Researcher: The target is an invasion associated locus B family protein, with this sequence: MTNCIKKSLFVTAGLAVMGLGLFLGNPSRVDAAVKEGQKFSDWVVNCTTDAEKRKVCFLSQAINSTNKDGKQQVLAVYQIGYLGSGKAKSLKMIQVVPADVSVAPGTSIISSQKLVAPGKYVTCTKDSCQAVAEISDKDLKDILSKDANPSVGIMNSAGQQVNFPLFTKGLEEGLKALK

The starting design is a 68-residue minibinder: SDEVLERLAAEAKNGEQRETIRRAFEEIKEGGDPEEVRRLIERARQQGASETVVWFLFALHLAAALVR

Backbone model:
């Protein structure tokens, strides 16, 4: 065993430049209760604006490991929230994973050793690929259940399943705060 | 409280890298040209930005696109 997987606080963030929307907002608007950089245990709030200049926030987590040389390397980045526009708005998770993937199978969230929320790849760079998973109410219950020990699984280019941890402390509380 | 940009920029090794990260973050948030965003992220990587910063900006770009 040559690497340790650690939760990364790097992606934890304070108020972003998007705080400008709060300074320039319409006085009659009701702003979202959460703020850029707000922490819910393993998750940090990030916000952006939609096409109508309304604040949209979501939760972020980075998974890092330490290699044999003591250097940190990112293994995965997750962002989860109510994303999309109009009818496409739903609970989604963006999953950034290493580029060594078989694209056709996509990703899956694994909960209690079962594949629950499938993800589809959207784009890759030479270093990473990103997928989007739709998360149903049932999937969320499974992911949050006691002793679920969820992970994000990919199929690598050699046809092997590779799993990255998904840490859920603060996830339920954070998602409730987004609404 | 700390800002997302400030935490990303705190990883920067020099002023040039910090400015590239700032521009990438701002361009994403303003709904800028997707190709310019990609060029800025790649420039940050070439200037030595950590993979965590690069992957975060990549994810933020998709999240911003999904809400538009």

How does it sit?

Modeller: All the structures and binding outcomes here are computed, not measured. The binder lays its fourth helix across the target's strands, making contact through residues including Trp55, Phe58, Ala59, Leu60, Leu62 and Leu66. Its first three helices add contacts through Val4, Lys29 and Arg45. Each mutant is made from, and compared with, the best design so far, the incumbent.

Researcher: How does the arginine 45 to tyrosine mutant fare against the starting design?

Modeller: It is predicted to fare far worse. The binder's Arg45, in the third helix, forms a salt bridge with the target's Asp127. With tyrosine, no reliable placement of the binder emerges. Losing the charge pair is a plausible cause.

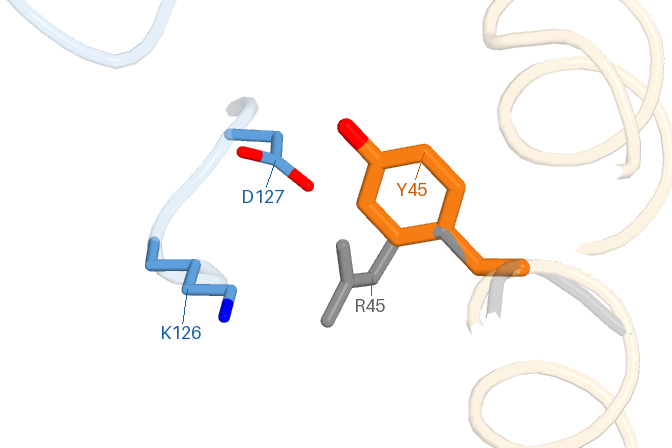
Arginine 45 to tyrosine is overlaid on the earlier pose, with the old side chain gray, the new one orange, and the target's Lys126 and Asp127 blue. Here and below, any dashes link polar atoms that lie close in one sampled model; the text follows the consensus of the predictions, so the two can differ.

Researcher: If we changed aspartate 2 to serine, would binding suffer?

Modeller: No, predicted binding improves greatly, and this becomes the incumbent. Asp2, in the binder's opening loop, has no stable partner, whereas serine touches the target's Glu36 and hydrogen bonds to it. A neutral hydroxyl probably approaches that acidic side chain more easily than another negative charge can.

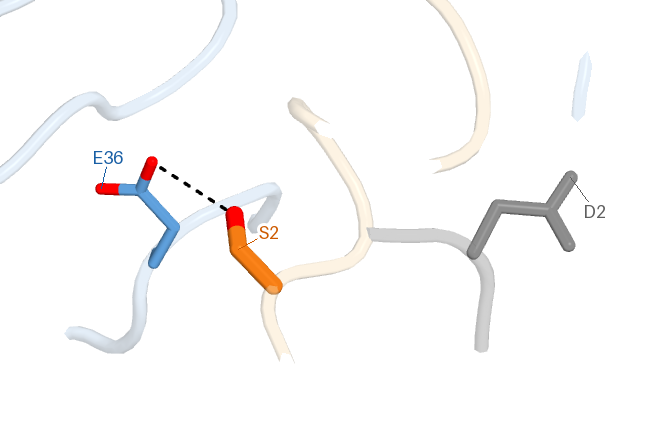
Aspartate 2 to serine is shown by the target's Glu36, with the old binder overlaid on the new pose.

Researcher: Does tryptophan 55 to phenylalanine give better affinity than the incumbent has?

Modeller: No, much poorer predicted affinity. The binder's Trp55 lies against a largely hydrophobic target patch that includes Val74, Val77, Val96 and Pro98. Phenylalanine reaches the same residues, so the local contacts don't explain the drop. Elsewhere, the binder's Glu42 comes near the target's similarly charged Asp127, which may contribute.

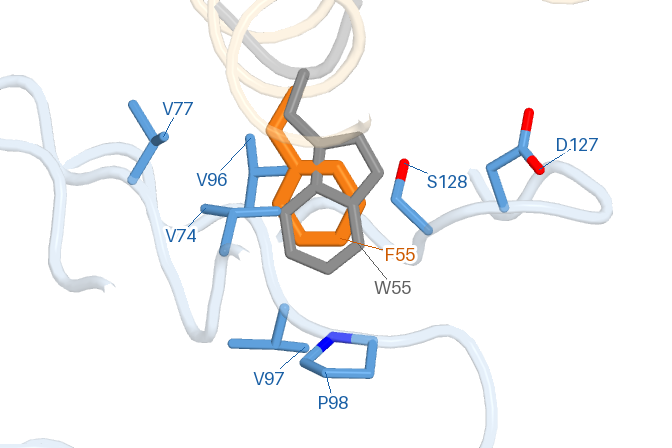
Tryptophan 55 to phenylalanine is shown with target residues including Val74, Val77, Val96 and Pro98.

Researcher: What does glutamate 3 to serine do to affinity?

Modeller: It leaves predicted affinity about the same, so the incumbent stays. Either side chain, in the binder's first helix, only grazes the target's Gly37, so there seems little direct contact to lose.

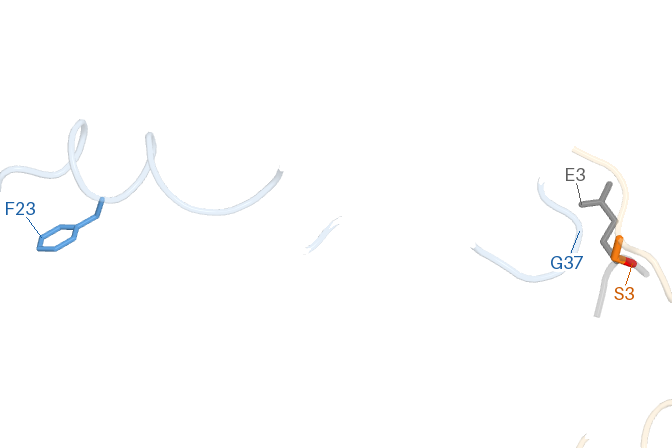
Glutamate 3 to serine is shown with the target's Phe23 and Gly37.

Researcher: Is leucine 60 to serine an upgrade or a downgrade?

Modeller: A predicted upgrade, and it is carried forward. The binder's Leu60 rests against the target's Phe58. Serine trades that contact for hydrogen bonds to the target's Asn46 and Gln79, and the binder's Phe56 gains a backbone hydrogen bond to that same glutamine. A small hydroxyl seems to suit these polar amides better than a hydrocarbon does.

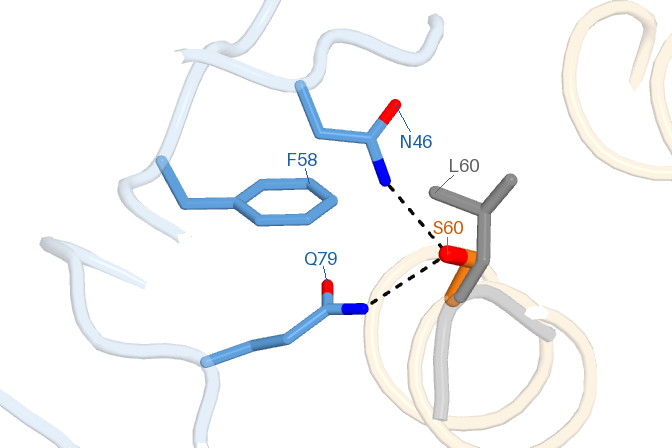
Leucine 60 to serine is shown with the target's Asn46, Phe58 and Gln79.

Researcher: How does tryptophan 55 to glutamine compare with the incumbent?

Modeller: It fares far worse in the predictions. Of the broad target patch under the binder's tryptophan, glutamine keeps only Val74 and Val96. A flexible, polar side chain is probably a poor cover for so much nonpolar surface.

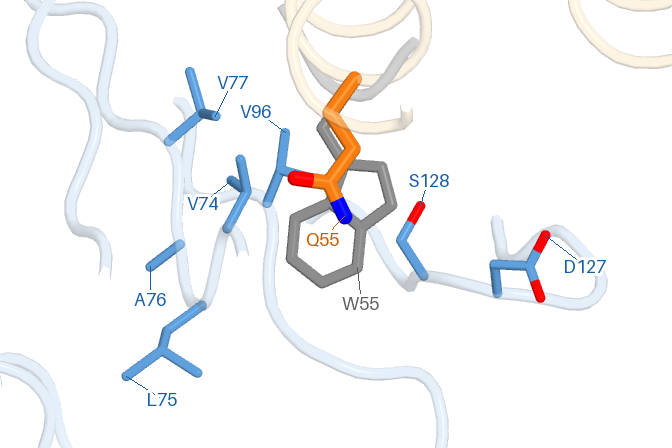
Tryptophan 55 to glutamine is shown with target residues including Val74, Leu75, Val77 and Val96.

Researcher: Would binding suffer with glutamate 3 to phenylalanine?

Modeller: Yes, it is expected to suffer. Phenylalanine gains packing and a backbone hydrogen bond with the target's Thr12. However, the target's Glu36 loses its hydrogen bond to the binder's Ser2 and its salt bridge to the binder's Lys29. Those losses may outweigh the gain.

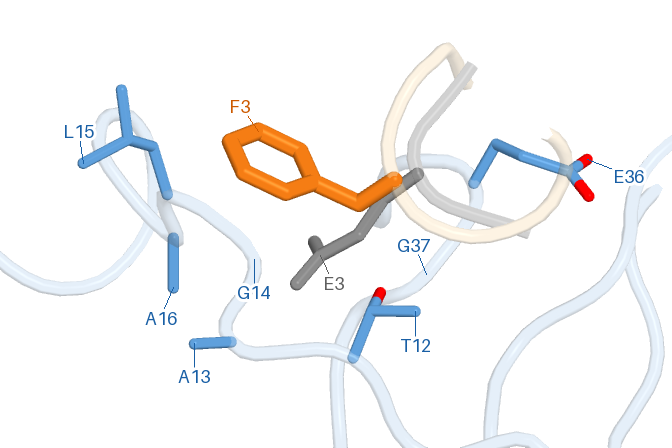
Glutamate 3 to phenylalanine is shown with target residues including Thr12, Glu36 and Gly37.

Researcher: Does glutamate 3 to asparagine give better affinity?

Modeller: No, poorer computed affinity. Asparagine hydrogen bonds to the backbone of the target's Gly37 and leans on the target's Lys39, but the binder's Ser2, Val4 and Lys29 all lose interactions with the target's Glu36. As with phenylalanine, new contacts here appear to come at the expense of more useful ones.

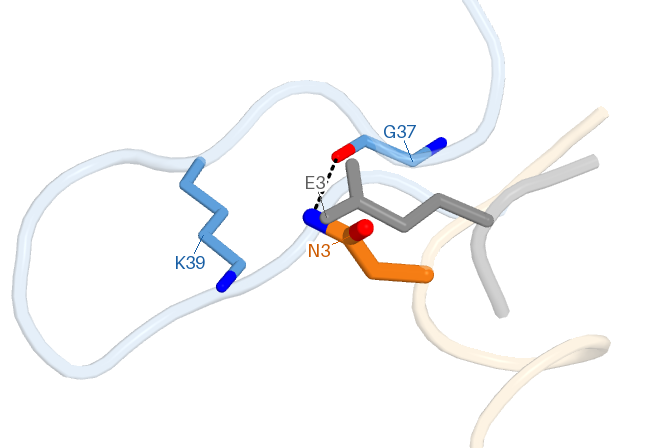
Glutamate 3 to asparagine is shown by the target's Gly37 and Lys39, with the old binder overlaid on the new pose.

Researcher: What does alanine 59 to leucine do to affinity?

Modeller: It sharply reduces predicted affinity. The binder's Ala59, midway along the fourth helix, sits against the target's Gln79, and the mutant has no dependable bound arrangement. The likely reading is that a methyl group fits here and a bulky, branched side chain does not.

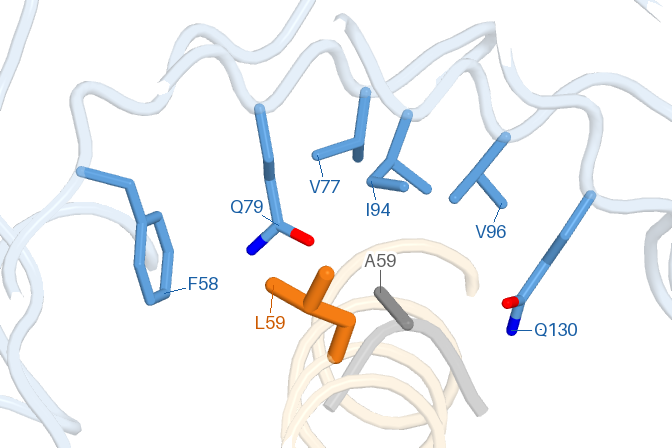
Alanine 59 to leucine is shown with target residues including Val77, Gln79 and Ile94.

Researcher: On the present incumbent, is tryptophan 55 to phenylalanine an upgrade or a downgrade?

Modeller: Neither; it is predicted to be a sideways move, and tryptophan stays. Phenylalanine covers the same target patch apart from Leu75. The binder now carries Ser60, which it lacks in the earlier comparison, so tolerance of the smaller aromatic ring seems to depend on the rest of the interface.

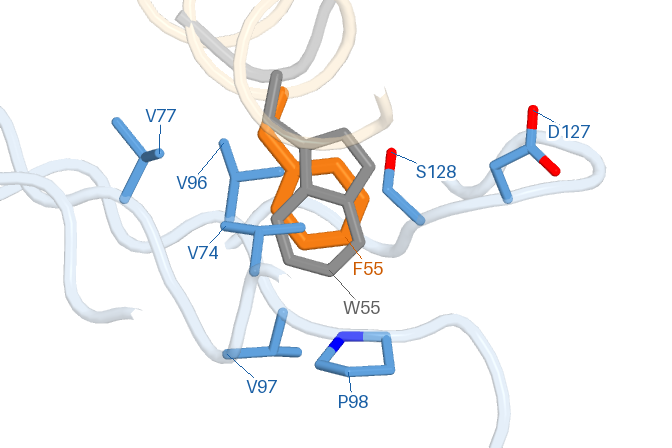
Tryptophan 55 to phenylalanine is shown with target residues including Val74, Val96, Val97 and Ser128.

Researcher: How does the leucine 62 to phenylalanine mutant fare?

Modeller: Far worse than the incumbent, as modelled. The binder's Leu62 touches the target's Ile94 and Gln130; phenylalanine keeps the former and swaps the latter for the target's Val122. Farther away, the binder's Ser2 and Lys29 lose their bonds to the target's Glu36. The larger, rigid ring may shift how the whole binder sits.

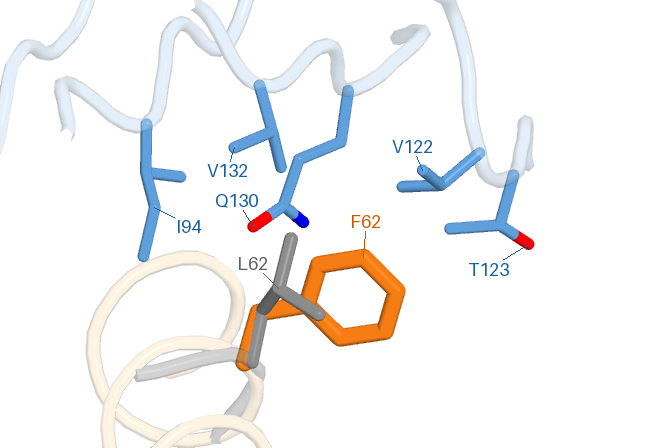
Leucine 62 to phenylalanine is shown with target residues including Ile94, Val122 and Gln130.

Researcher: If we changed leucine 66 to serine, would binding suffer?

Modeller: Yes, predicted binding suffers badly. Near the end of the fourth helix, the binder's Leu66 nestles against the target's Leu83 and Ile94, while its backbone hydrogen bonds to that of the target's Gly84. With serine, the binder cannot be placed with confidence. A small polar group presumably cannot replace that hydrophobic packing.

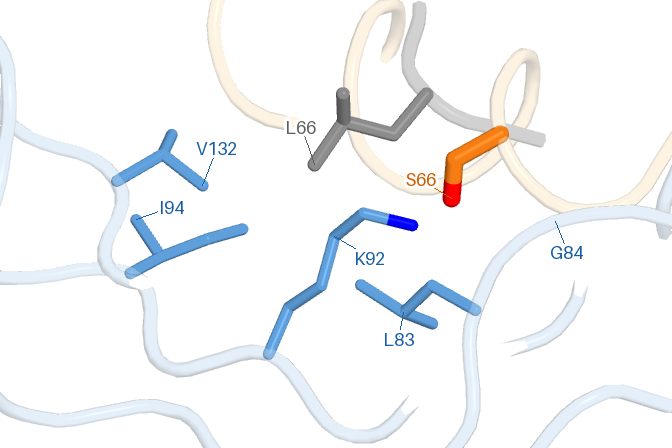
Leucine 66 to serine is shown with target residues including Leu83, Gly84 and Ile94.

Researcher: Does tryptophan 55 to methionine improve on the incumbent's affinity?

Modeller: No, its predicted affinity is far poorer. Methionine keeps the target's Val74, Ala76, Val77 and Val96 but loses Leu75, Val97, Pro98 and Ser128. Together with the glutamine and phenylalanine mutants, this suggests that being hydrophobic is not enough, and that the patch favors a broad, flat ring.

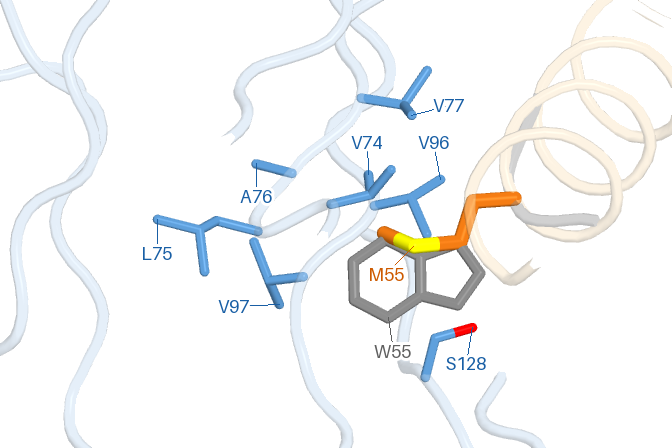
Tryptophan 55 to methionine is shown with target residues including Val74, Ala76, Val77 and Val96.

Researcher: What does the binder substitution phenylalanine 58 to lysine do to affinity?

Modeller: It raises predicted affinity, giving a new incumbent. The phenylalanine lies against the target's Thr125, with a backbone hydrogen bond to the target's Gln130. Lysine instead hydrogen bonds to the target's Thr125 and Ser128 and forms a salt bridge with its Asp127. A positively charged amine probably suits this cluster of hydroxyl and acidic groups better than a nonpolar ring.

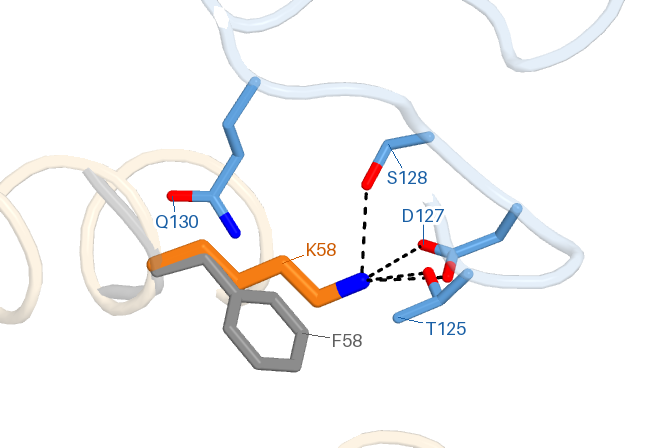
Phenylalanine 58 to lysine is shown with the target's Thr125, Asp127, Ser128 and Gln130.

Researcher: Is glutamate 3 to proline, together with threonine 52 to lysine, an upgrade or a downgrade?

Modeller: A predicted upgrade, and both are kept. Like the glutamate before it, proline only brushes the target, in its case at Glu36 and Gly37. In the binder's fourth helix, Thr52 hydrogen bonds to the target's Asn64, whereas lysine lies against the target's Ala62 and Val74. Proline may steady the start of the first helix, and lysine's long hydrocarbon stem may add packing, but neither substitution appears alone, so neither can take the credit.

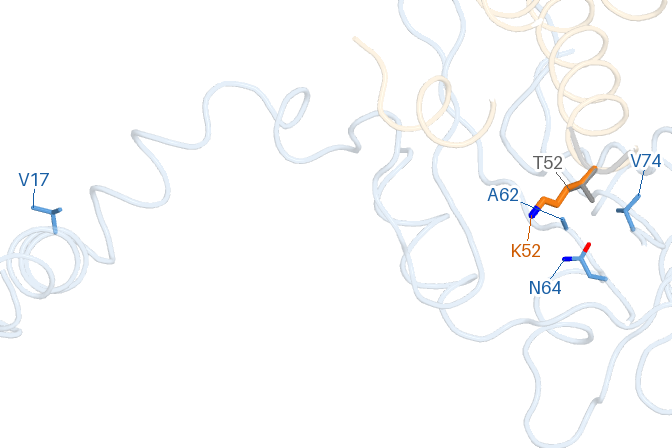
Threonine 52 to lysine is shown with the target's Val17, Ala62, Asn64 and Val74.

Researcher: Which design is best overall?

Modeller: The one carrying Ser2, Pro3, Lys52, Lys58 and Ser60, which is predicted to bind far better than the start and has a confidently modelled interface. Its sequence is: SSPVLERLAAEAKNGEQRETIRRAFEEIKEGGDPEEVRRLIERARQQGASEKVVWFLKASHLAAALVR

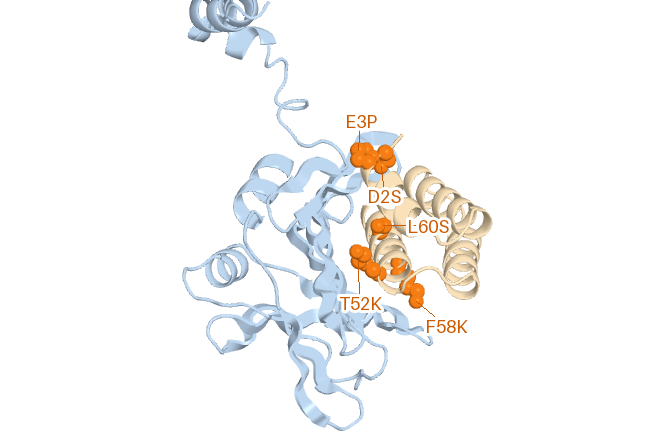
The whole final complex is shown with the target pale blue, the binder pale orange, and side chains that differ from the start as orange spheres.

Researcher: So what does this target want from a binder?

Modeller: The predictions favor a helix across the target's strands, with closely fitted nonpolar side chains. On the binder, that means a broad aromatic at 55, most dependably tryptophan, a small alanine at 59, and leucines at 62 and 66.

Around that core, they favor matching the target's polar groups: serine at binder position 60 for the target's Asn46 and Gln79, lysine at 58 for its Thr125, Asp127 and Ser128, and serine at 2 for its Glu36. They also favor keeping the binder's Arg45, and support its Pro3 and Lys52 as a pair.

They argue against extra bulk at binder positions 59 and 62, a small polar residue at 66, and flexible, nonaromatic side chains at 55. They also disfavor substitutions at 3 that gain a local contact while the binder loses its bonds to the target's Glu36.